# Mutating a nanobody against an SCP2 domain-containing protein

The target was an SCP2 domain-containing protein from Actinomycetes.

Target sequence: MGEATALDRSVSCHVRDLDVTFVGRMRDGRIEVHDTLQGPPAEKAQIRLAMTGDDLVALVGGELNFAKAWGSGRVKLEAGFRDLLQLRKLL

Starting nanobody, numbered sequentially along the chain: QVQLVESGGGLVQAGGSLRLSCAASGYTLSDKTVGWFRQAPGKEREGVAAMLRNVGPDLYADSVKGRFTISRDKGKNTVYLQMDSLKPEDTATYYCAASDGLLLRGEGSHWGQGTQVTVSS

Backbone model:
Amino acid sequence: MGEATALDRSVSCHVRDLDVTFVGRMRDGRIEVHDTLQGPPAEKAQIRLAMTGDDLVALVGGELNFAKAWGSGRVKLEAGFRDLLQLRKLL
Amino acid sequence: QVQLVESGGGLVQAGGSLRLSCAASGYTLSDKTVGWFRQAPGKEREGVAAMLRNVGPDLYADSVKGRFTISRDKGKNTVYLQMDSLKPEDTATYYCAASDGLLLRGEGSHWGQGTQVTVSS
């Protein structure tokens, strides 16, 4: 990471085809996964992702670039405006 | 020194089954992100299955859902891929990977050298 990131945010990732949500935290440009909940997120995370399990496997393995997946609509990302600006700089 | 060693590949008829193993040395797999990937000649490497640390559920590529099952045995420090209902298009070199972080690429990730799976019609 060339530029320091100040983001410290809760993260959720809803895996649409499995209808489960991975919950965790983004800190120092890294994502830590803490738990998995059945169904959609119970609480609104600050950074909210949605994708298929297939796309998640590809992202984890590095075959799918997150910025491209976000730009093409394969991965849905919702966050506050300032957070989106910060995330675009990181991605 | 960290080593991941895949085994269990071979030649199998379509409709058959194989179980791949990935044994780790110098690295404890129990709470790591682990995954299986494959690469057929002339194609890009693709993800097959992954376990995100010790949280569930397990994740699968659409092409293998319902046929393949990833698992791990903490006592043997080994990750498995059970492959059932094999098809000729599953023919590839299969690799296991593990990482301290969420992603299975870059610094902190480890990959095996692969085991060949060939499925004949």
């Amino acid at each position: 990471m060339g530029e320091a990131t100040a983001l410290d945010r809760s993260v959720s990732c809803h895996v649409r085809d499995l209808d489960v949500t991975f919950v965790g935290r983004m800190r120092d440009g890294r994502i830590e996964v803490h738990d998995t909940l059945q169904g959609p997120p119970a609480e609104k995370a600050q950074i909210r992702l949605a994708m298929t399990g297939d796309d998640l496997v590809a992202l984890v393995g590095g075959e799918l670039n997150f910025a491209k997946a976000w730009g093409s609509g394969r991965v849905k990302l919702e966050a506050g405006f300032r957070d989106l600006l910060q995330l675009r700089k990181l991605l | 020194q960290v080593q991941l060693v895949e085994s269990g590949g071979g030649l199998v008829q379509a409709g058959g089954s194989l179980r791949l193993s990935c044994a780790a040395s110098g690295y404890t797999l129990s709470d790591k992100t682990v995954g299986w990937f494959r690469q057929a000649p002339g194609k890009e490497r693709e993800g097959v299955a992954a376990m995100l640390r010790n949280v569930g559920p397990d994740l699968y590529a659409d092409s293998v859902k319902g046929r393949f099952t990833i698992s791990r045995d903490k006592g043997k420090n080994t990750v498995y891929l059970q492959m059932d209902s094999l098809k000729p298009e599953d023919t590839a070199t299969y690799y296991c990977a593990a990482s301290d972080g969420l992603l299975l690429r870059g610094e902190g990730s480890h990959w095996g050298q692969g085991t060949q799976v060939t499925v004949s019609s």

All structures and binding effects described here came from computation, not experiment.

## Step 1: P57V

P57V, in CDR2, sharply reduced predicted binding. Pro57 had rested against Val20, Phe22 and Thr36 on the target's strands, whereas the valine variant could not be placed reliably. Valine is also nonpolar, so the loss may reflect the shape of the proline ring or its restraint on the loop's backbone. The starting nanobody remained the working design.

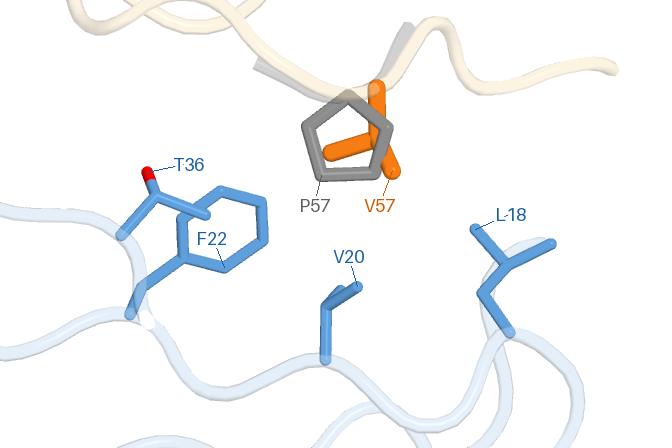
P57V near target Val20, Phe22 and Thr36, with the old side chain in gray, the new one in orange and target residues in blue. The close-ups each come from a single predicted structure, whose polar contacts are dashed; the discussion ignores those that don't recur across predictions.

## Step 2: R105Q

Predicted binding also fell steeply with R105Q, in CDR3. Arg105 had lain against the target's Gly62, and with glutamine no dependable complex emerged. Glutamine is shorter and uncharged, so reach or positive charge may have mattered, though that contact alone did not explain so large a loss. Arginine stayed.

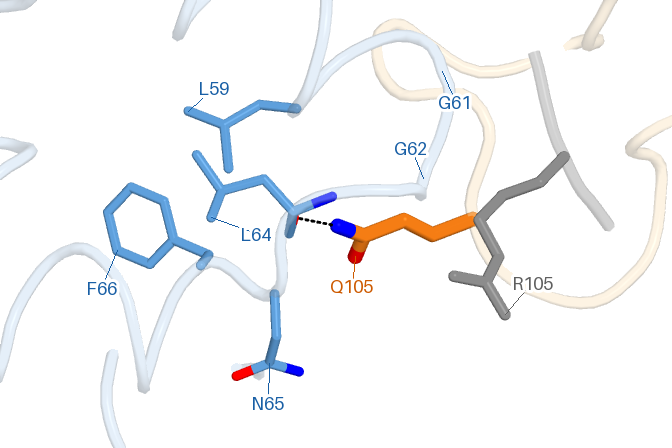
R105Q beside target Gly61, Gly62 and Leu64.

## Step 3: R53N

R53N, in CDR2, greatly improved predicted binding. Arg53 had only grazed the target's Val33, but Asn53 settled against Phe22 and Val33 and hydrogen-bonded to Thr36. A short amide probably suited these strands better than a long, charged side chain, since it could sit close and still find a polar partner.

The interface shifted elsewhere too. In CDR3, Leu102 gained a backbone hydrogen bond with target Ile31 and contact with target Val60, while Leu103 reached target Leu59. The binder's Leu52, Val55 and Arg105 let go of target Val60, Asp35 and Gly62, respectively. This variant became the working design.

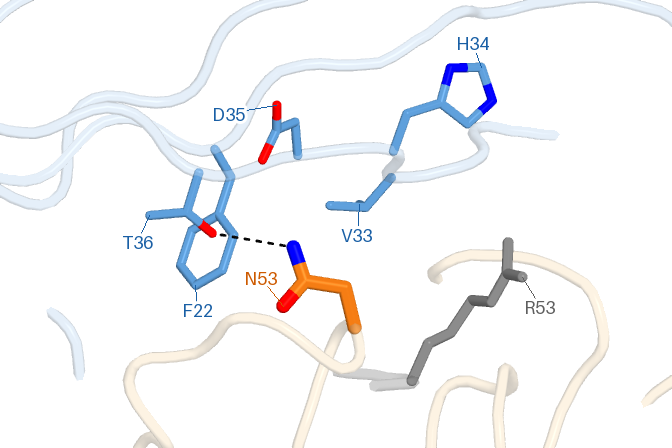
R53N with target Phe22, Val33 and Thr36.

## Step 4: G101T/L104I

The CDR3 pair G101T/L104I improved predicted binding further. Gly101, with no side chain, had scarcely met the target's Arg30 and Ile31, and Thr101 packed against both. Ile104 did what leucine had done, leaning on the target's helical Val60 and sharing a backbone hydrogen bond with it, although the binder's Leu102 lost touch with that valine.

The new threonine packing was a plausible source of the gain, but neither mutation was tested alone. Both joined Asn53 in the working design.

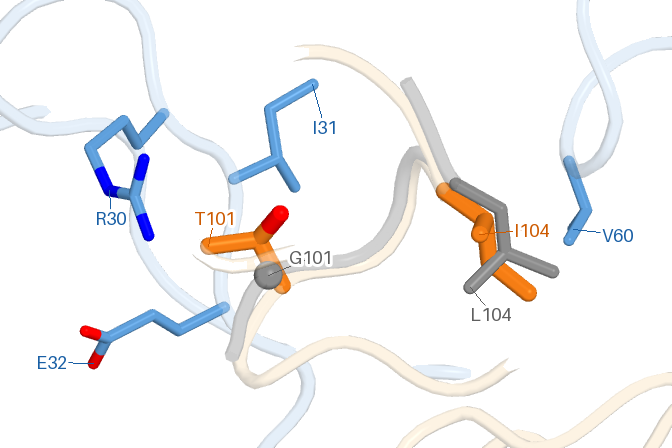
G101T/L104I with target Arg30, Ile31 and Val60.

## Step 5: L103N/S109A

With L103N/S109A, both in CDR3, predicted binding was strongly reduced. Leu103 had nestled against the target's helical Leu59 and Leu90, while Asn103 merely brushed Gly29, Arg30 and Leu59. Ala109 came faintly into contact with target Val60 and Gly61, where serine had had no consistent partner.

The binder's Leu102 regained target Val60, but Pro57 left target Phe22 and Arg105 lost a hydrogen bond to the backbone of target Leu90. A polar amide between leucines was a likely liability, though the alanine's share was unknown. The pair was discarded.

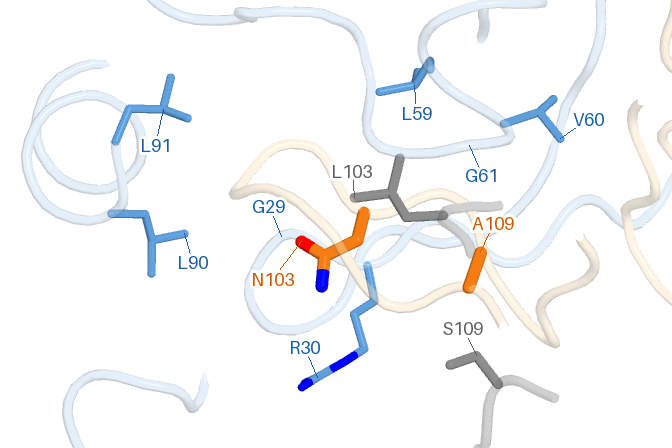
L103N/S109A among target Arg30, Leu59, Val60, Gly61 and Leu90.

## Step 6: L102M

L102M left predicted binding essentially unchanged. Like leucine, Met102 packed against the target's Ile31 and Val33 and kept the backbone hydrogen bond with Ile31. A flexible, nonpolar side chain of similar size apparently served this strand equally well. With nothing gained, the working design kept leucine.

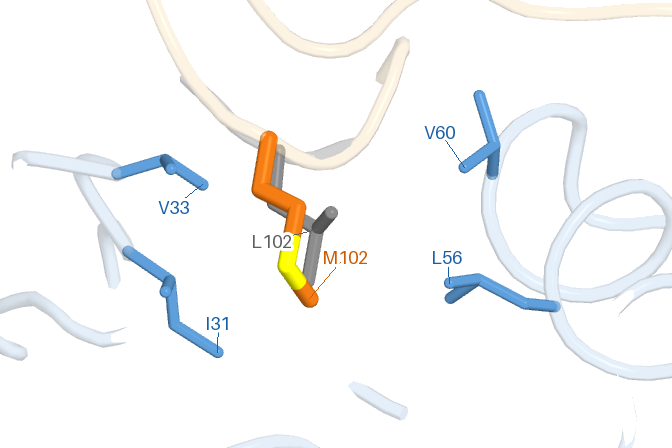
L102M against target Ile31 and Val33.

## Step 7: G56N/L103I

A large reduction in predicted binding followed G56N/L103I. In CDR2, Asn56 preserved glycine's backbone hydrogen bond to the target's Thr36. In CDR3, Ile103 held on to target Leu59 but not Leu90, perhaps because isoleucine branches closer to the backbone than leucine does.

CDR2 also rearranged. Asn53 traded its hydrogen bond with target Thr36 for one to the backbone of Val33, Val55 moved from target Thr36 to Phe22, Leu52 picked up target Val33, and Pro57 lost target Leu18. Either mutation could have been responsible for the decline, and neither was kept.

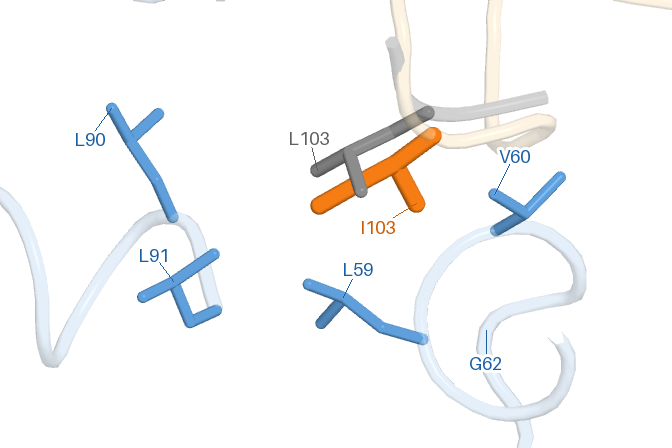
L103I near target Leu59 and Leu90.

## Step 8: D58E

Predicted binding held steady with D58E, in CDR2. Aspartate and glutamate each made only glancing contact with the target's Leu18. Lengthening an acidic side chain at the fringe of the interface seemed to matter little, and Asp58 was retained.

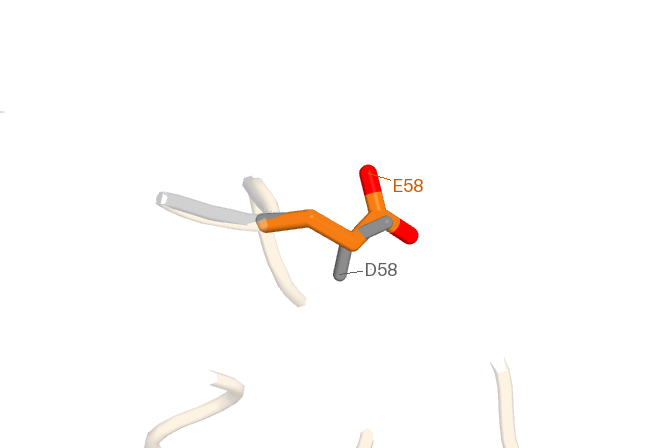
D58E, with no target residue close enough to be drawn.

## Step 9: V55I/D100Y

V55I/D100Y reduced predicted binding considerably. In CDR2, Val55 had sat against the target's Thr36, and the larger isoleucine lay against Val33 and Asp35 instead. In CDR3, Asp100 had been loosely associated with target Arg30 and Glu32, whereas tyrosine packed on Arg30.

Meanwhile Asn53 lost its hydrogen bond to target Thr36 and Pro57 its contact with target Leu18, just as in step 7. The new packing may have come at the cost of how CDR2 was seated, but the two mutations could not be separated. Both were dropped.

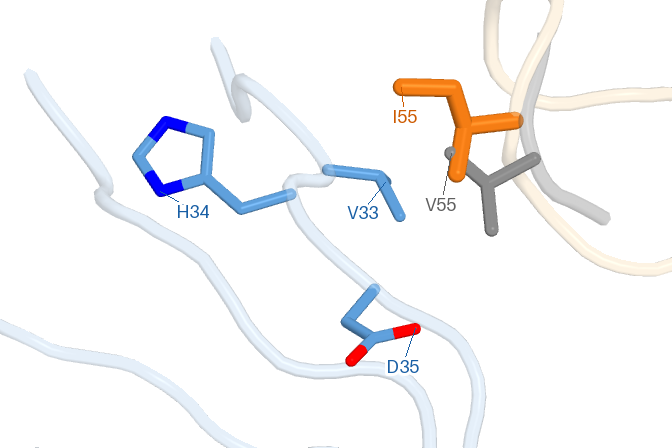
V55I near target Val33, His34 and Asp35, with the old binder laid onto the new pose.

## Step 10: L102Y

Under L102Y, predicted binding dropped drastically. Leu102 had supplied packing on the target's Ile31 and Val33 and a backbone hydrogen bond with Ile31, but the tyrosine variant had no convincing bound arrangement. Since methionine had been tolerated, the rigid ring and its hydroxyl were probably too bulky or polar for this spot. Leucine stayed.

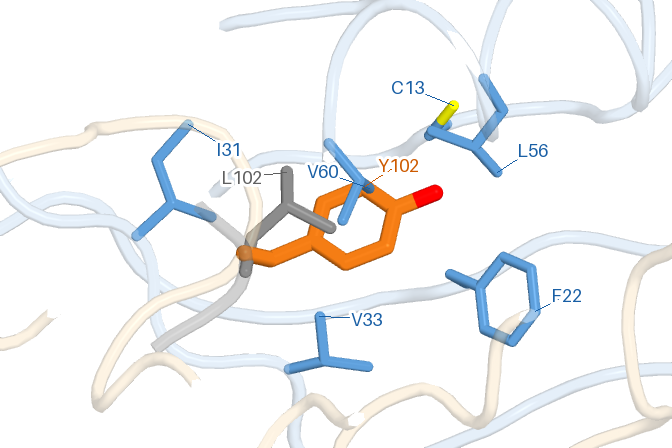
L102Y among target Phe22, Ile31, Val33, Leu56 and Val60.

## Step 11: A50W/G56H

The CDR2 pair A50W/G56H cut predicted binding severely. Ala50 had only skimmed the target's helical Val57, and Gly56 had hydrogen-bonded through its backbone to target Thr36. With rings replacing both small residues, the complex could not be modelled with confidence. Crowding at either site was possible, since a light contact need not mean spare room. The working design stood.

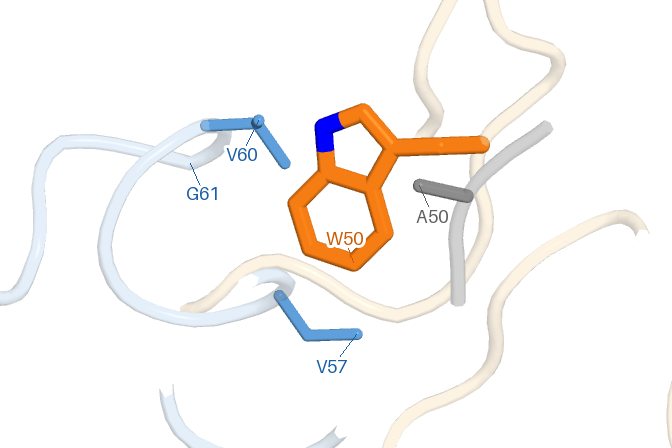
A50W facing target Val57, Val60 and Gly61.

## Step 12: D100L

D100L on its own greatly reduced predicted binding. Asp100 had barely reached the target's Arg30 and Glu32, yet the leucine variant yielded no reliable pose. The contacts did not explain this. Aspartate may have supported the shape of CDR3 or offered a favorable charge near target Arg30, either of which would also fit the result with tyrosine in step 9. It was left in place.

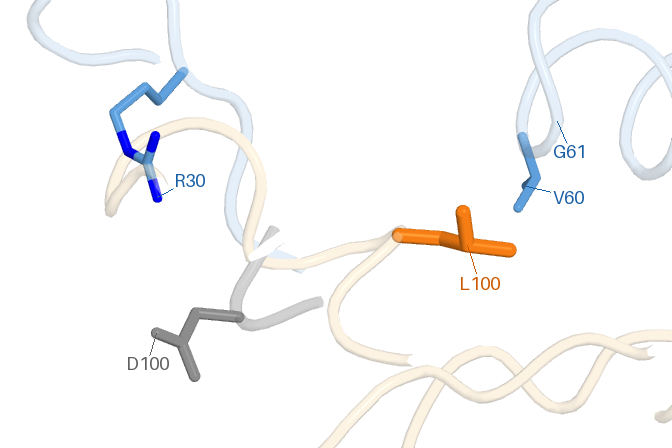
D100L near target Arg30, Val60 and Gly61, with the variant laid onto the earlier design's pose.

## Step 13: L103F

L103F reduced predicted binding, though less severely than the earlier pairs involving this position. Phe103 still packed against the target's Leu59 but lost Leu90, a contact that asparagine and isoleucine had also lacked. This single mutation suggested that being hydrophobic was not enough, and that leucine's shape let it engage both target residues. Leu103 remained.

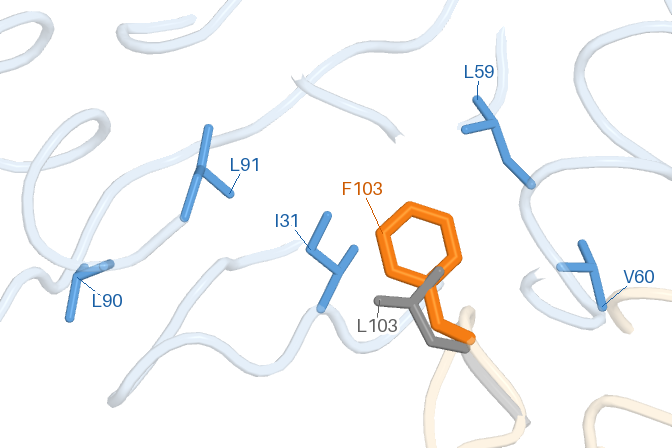
L103F with target Leu59 and Leu90.

## Step 14: L59T/E107G

Predicted binding was far weaker with L59T/E107G. The binder's Leu59, in CDR2, had bridged Phe22 on a target strand and Leu56 on a target helix, while Glu107, in CDR3, had hardly touched target Arg30. The variant's placement was too uncertain to assign new contacts. The smaller, more polar threonine might have left that nonpolar patch poorly covered, although this step alone could not exclude an effect of the glycine. The pair was not adopted.

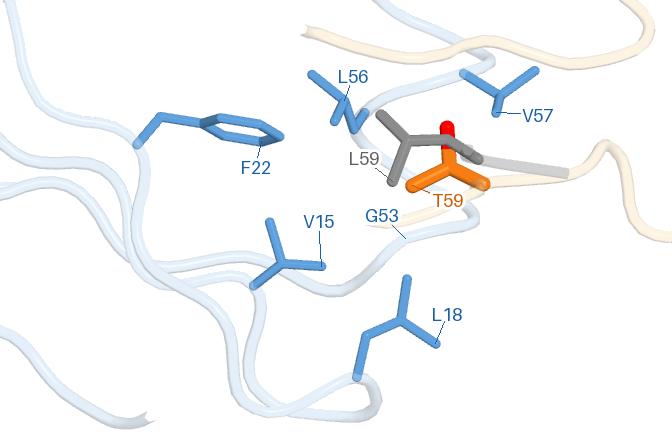
L59T near target Leu18, Phe22, Leu56 and Val57.

## Step 15: V55P/G56Y

V55P/G56Y brought a steep reduction in predicted binding. Both original CDR2 residues had engaged the target's Thr36, Val55 by packing and Gly56 through a backbone hydrogen bond, and the variant gave no trustworthy complex. Proline restricts the backbone, and tyrosine cannot readily adopt every conformation open to glycine, so either might have distorted the loop. Valine and glycine were kept.

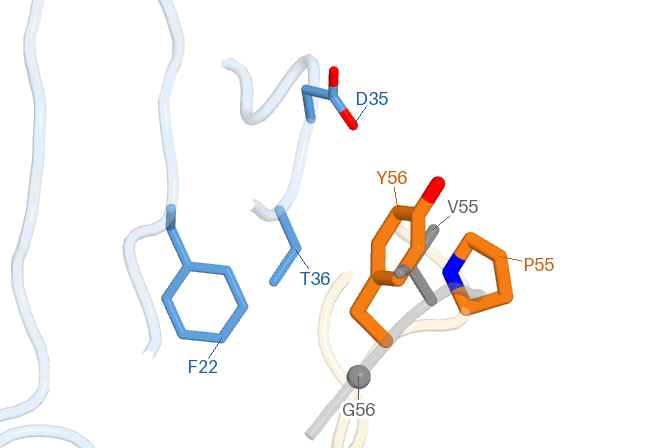
V55P/G56Y beside target Phe22, Asp35 and Thr36.

## Step 16: E107G

By itself, E107G made no appreciable difference to predicted binding. Glutamate's faint contact with the target's Arg30 disappeared, and glycine found no steady partner. That pointed to L59T as the main cause of the loss in step 14, and so to the value of the binder's Leu59. The working design kept Glu107.

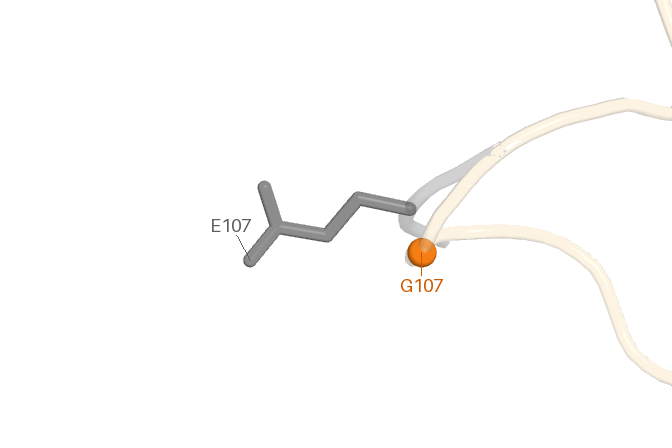
E107G, with no target residue near enough to be shown.

## Step 17: R105K

With R105K, predicted binding was effectively unchanged. Lysine reproduced arginine's hydrogen bond to the backbone of Leu90, near the target's C-terminus. Together with the glutamine result in the starting design, this suggested that a long, positively charged side chain mattered more than arginine specifically. Arg105 was carried forward.

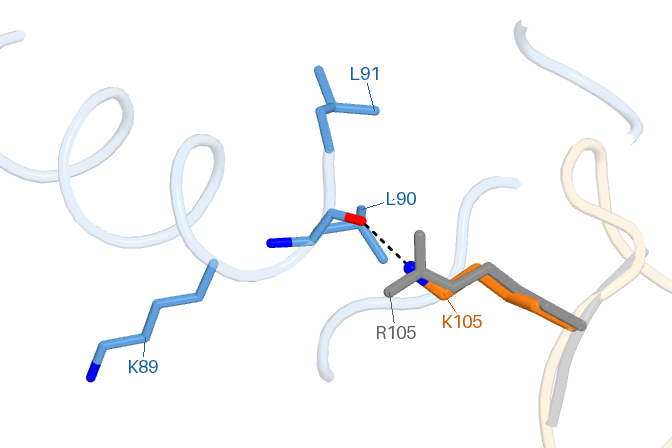
R105K next to target Lys89, Leu90 and Leu91.

## Step 18: E107Y

E107Y neither improved nor reduced predicted binding to any real extent. Tyr107 formed a backbone hydrogen bond to the target's Arg30, which glutamate had only grazed, but the added contact brought no evident benefit. As glycine had also been tolerated, this side chain appeared peripheral, and glutamate stayed.

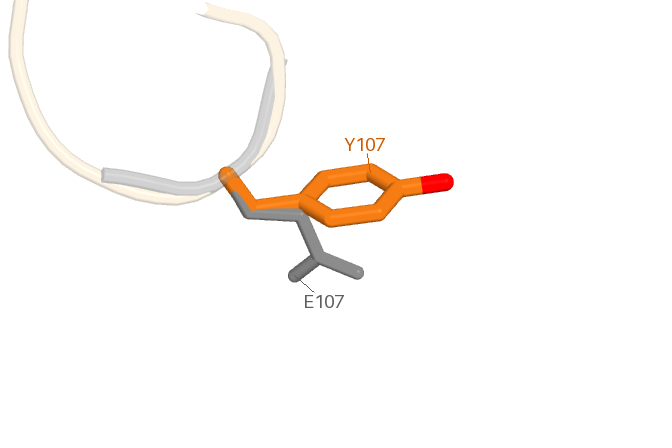
E107Y, with no target residue within drawing range.

## Step 19: L102R/L103Y

L102R/L103Y heavily reduced predicted binding. Leu102 had packed on the target's Ile31 and Val33 and paired with the Ile31 backbone, while Leu103 had covered target Leu59 and Leu90. No credible pose remained after the change. Placing a charge and a bulky, polar ring against these nonpolar surfaces was probably unfavorable, though their separate effects were unknown. Both leucines were retained.

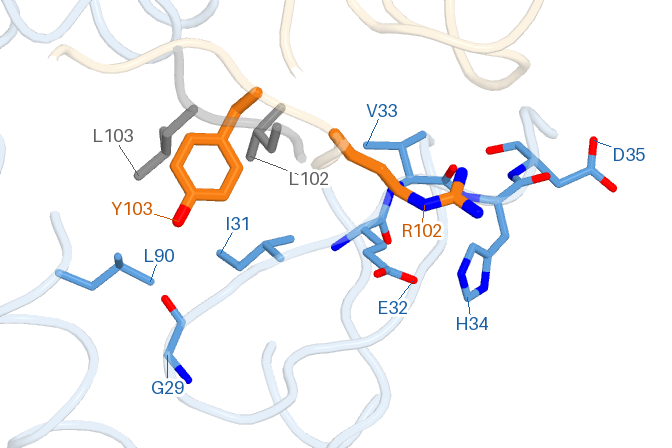
L102R/L103Y near target Ile31, Val33 and Leu90, with the variant laid onto the earlier design's pose.

## The final design: R53N/G101T/L104I

The best design was the one reached in step 4. Its predicted binding was greatly improved over the start, and its interface was modelled with confidence.

Final sequence: QVQLVESGGGLVQAGGSLRLSCAASGYTLSDKTVGWFRQAPGKEREGVAAMLNNVGPDLYADSVKGRFTISRDKGKNTVYLQMDSLKPEDTATYYCAASDTLLIRGEGSHWGQGTQVTVSS

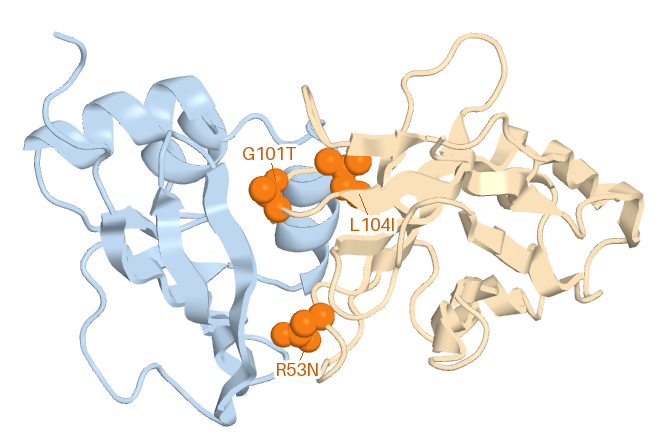
The whole final complex, with the target in pale blue, the binder in pale orange and the R53N/G101T/L104I side chains as orange spheres.

## What the predictions favored for this target

In CDR2, the predictions favored compact nonpolar packing around target Phe22, supplied by the binder's Leu52, Pro57 and Leu59. Beside it, a short amide at position 53 hydrogen-bonded to target Thr36, which Val55 and the Gly56 backbone also engaged. Every variant replacing Val55 or Gly56 fared poorly, although each carried a second mutation.

In CDR3, they favored leucine or methionine at 102 for target Ile31 and Val33, leucine at 103 for target Leu59 and Leu90, and arginine or lysine at 105 for the backbone of target Leu90. Thr101 and Ile104 were favored as a pair, and positions 102 and 104 made backbone hydrogen bonds with target Ile31 and Val60, respectively.

The framework contributed too, though it was never varied. Phe37 and Arg45 met target Gly61, Gly47 hydrogen-bonded to target Glu63, Asp62 contacted target Asp54 despite their like charges, and Lys65 formed a salt bridge with target Asp17.

The predictions argued against aromatic rings at 102 or 103, polar replacements for the interface leucines, and giving up Pro57, Asp100 or the positive charge at 105. The changes tried alone at 58 and 107 were tolerated but offered no gain.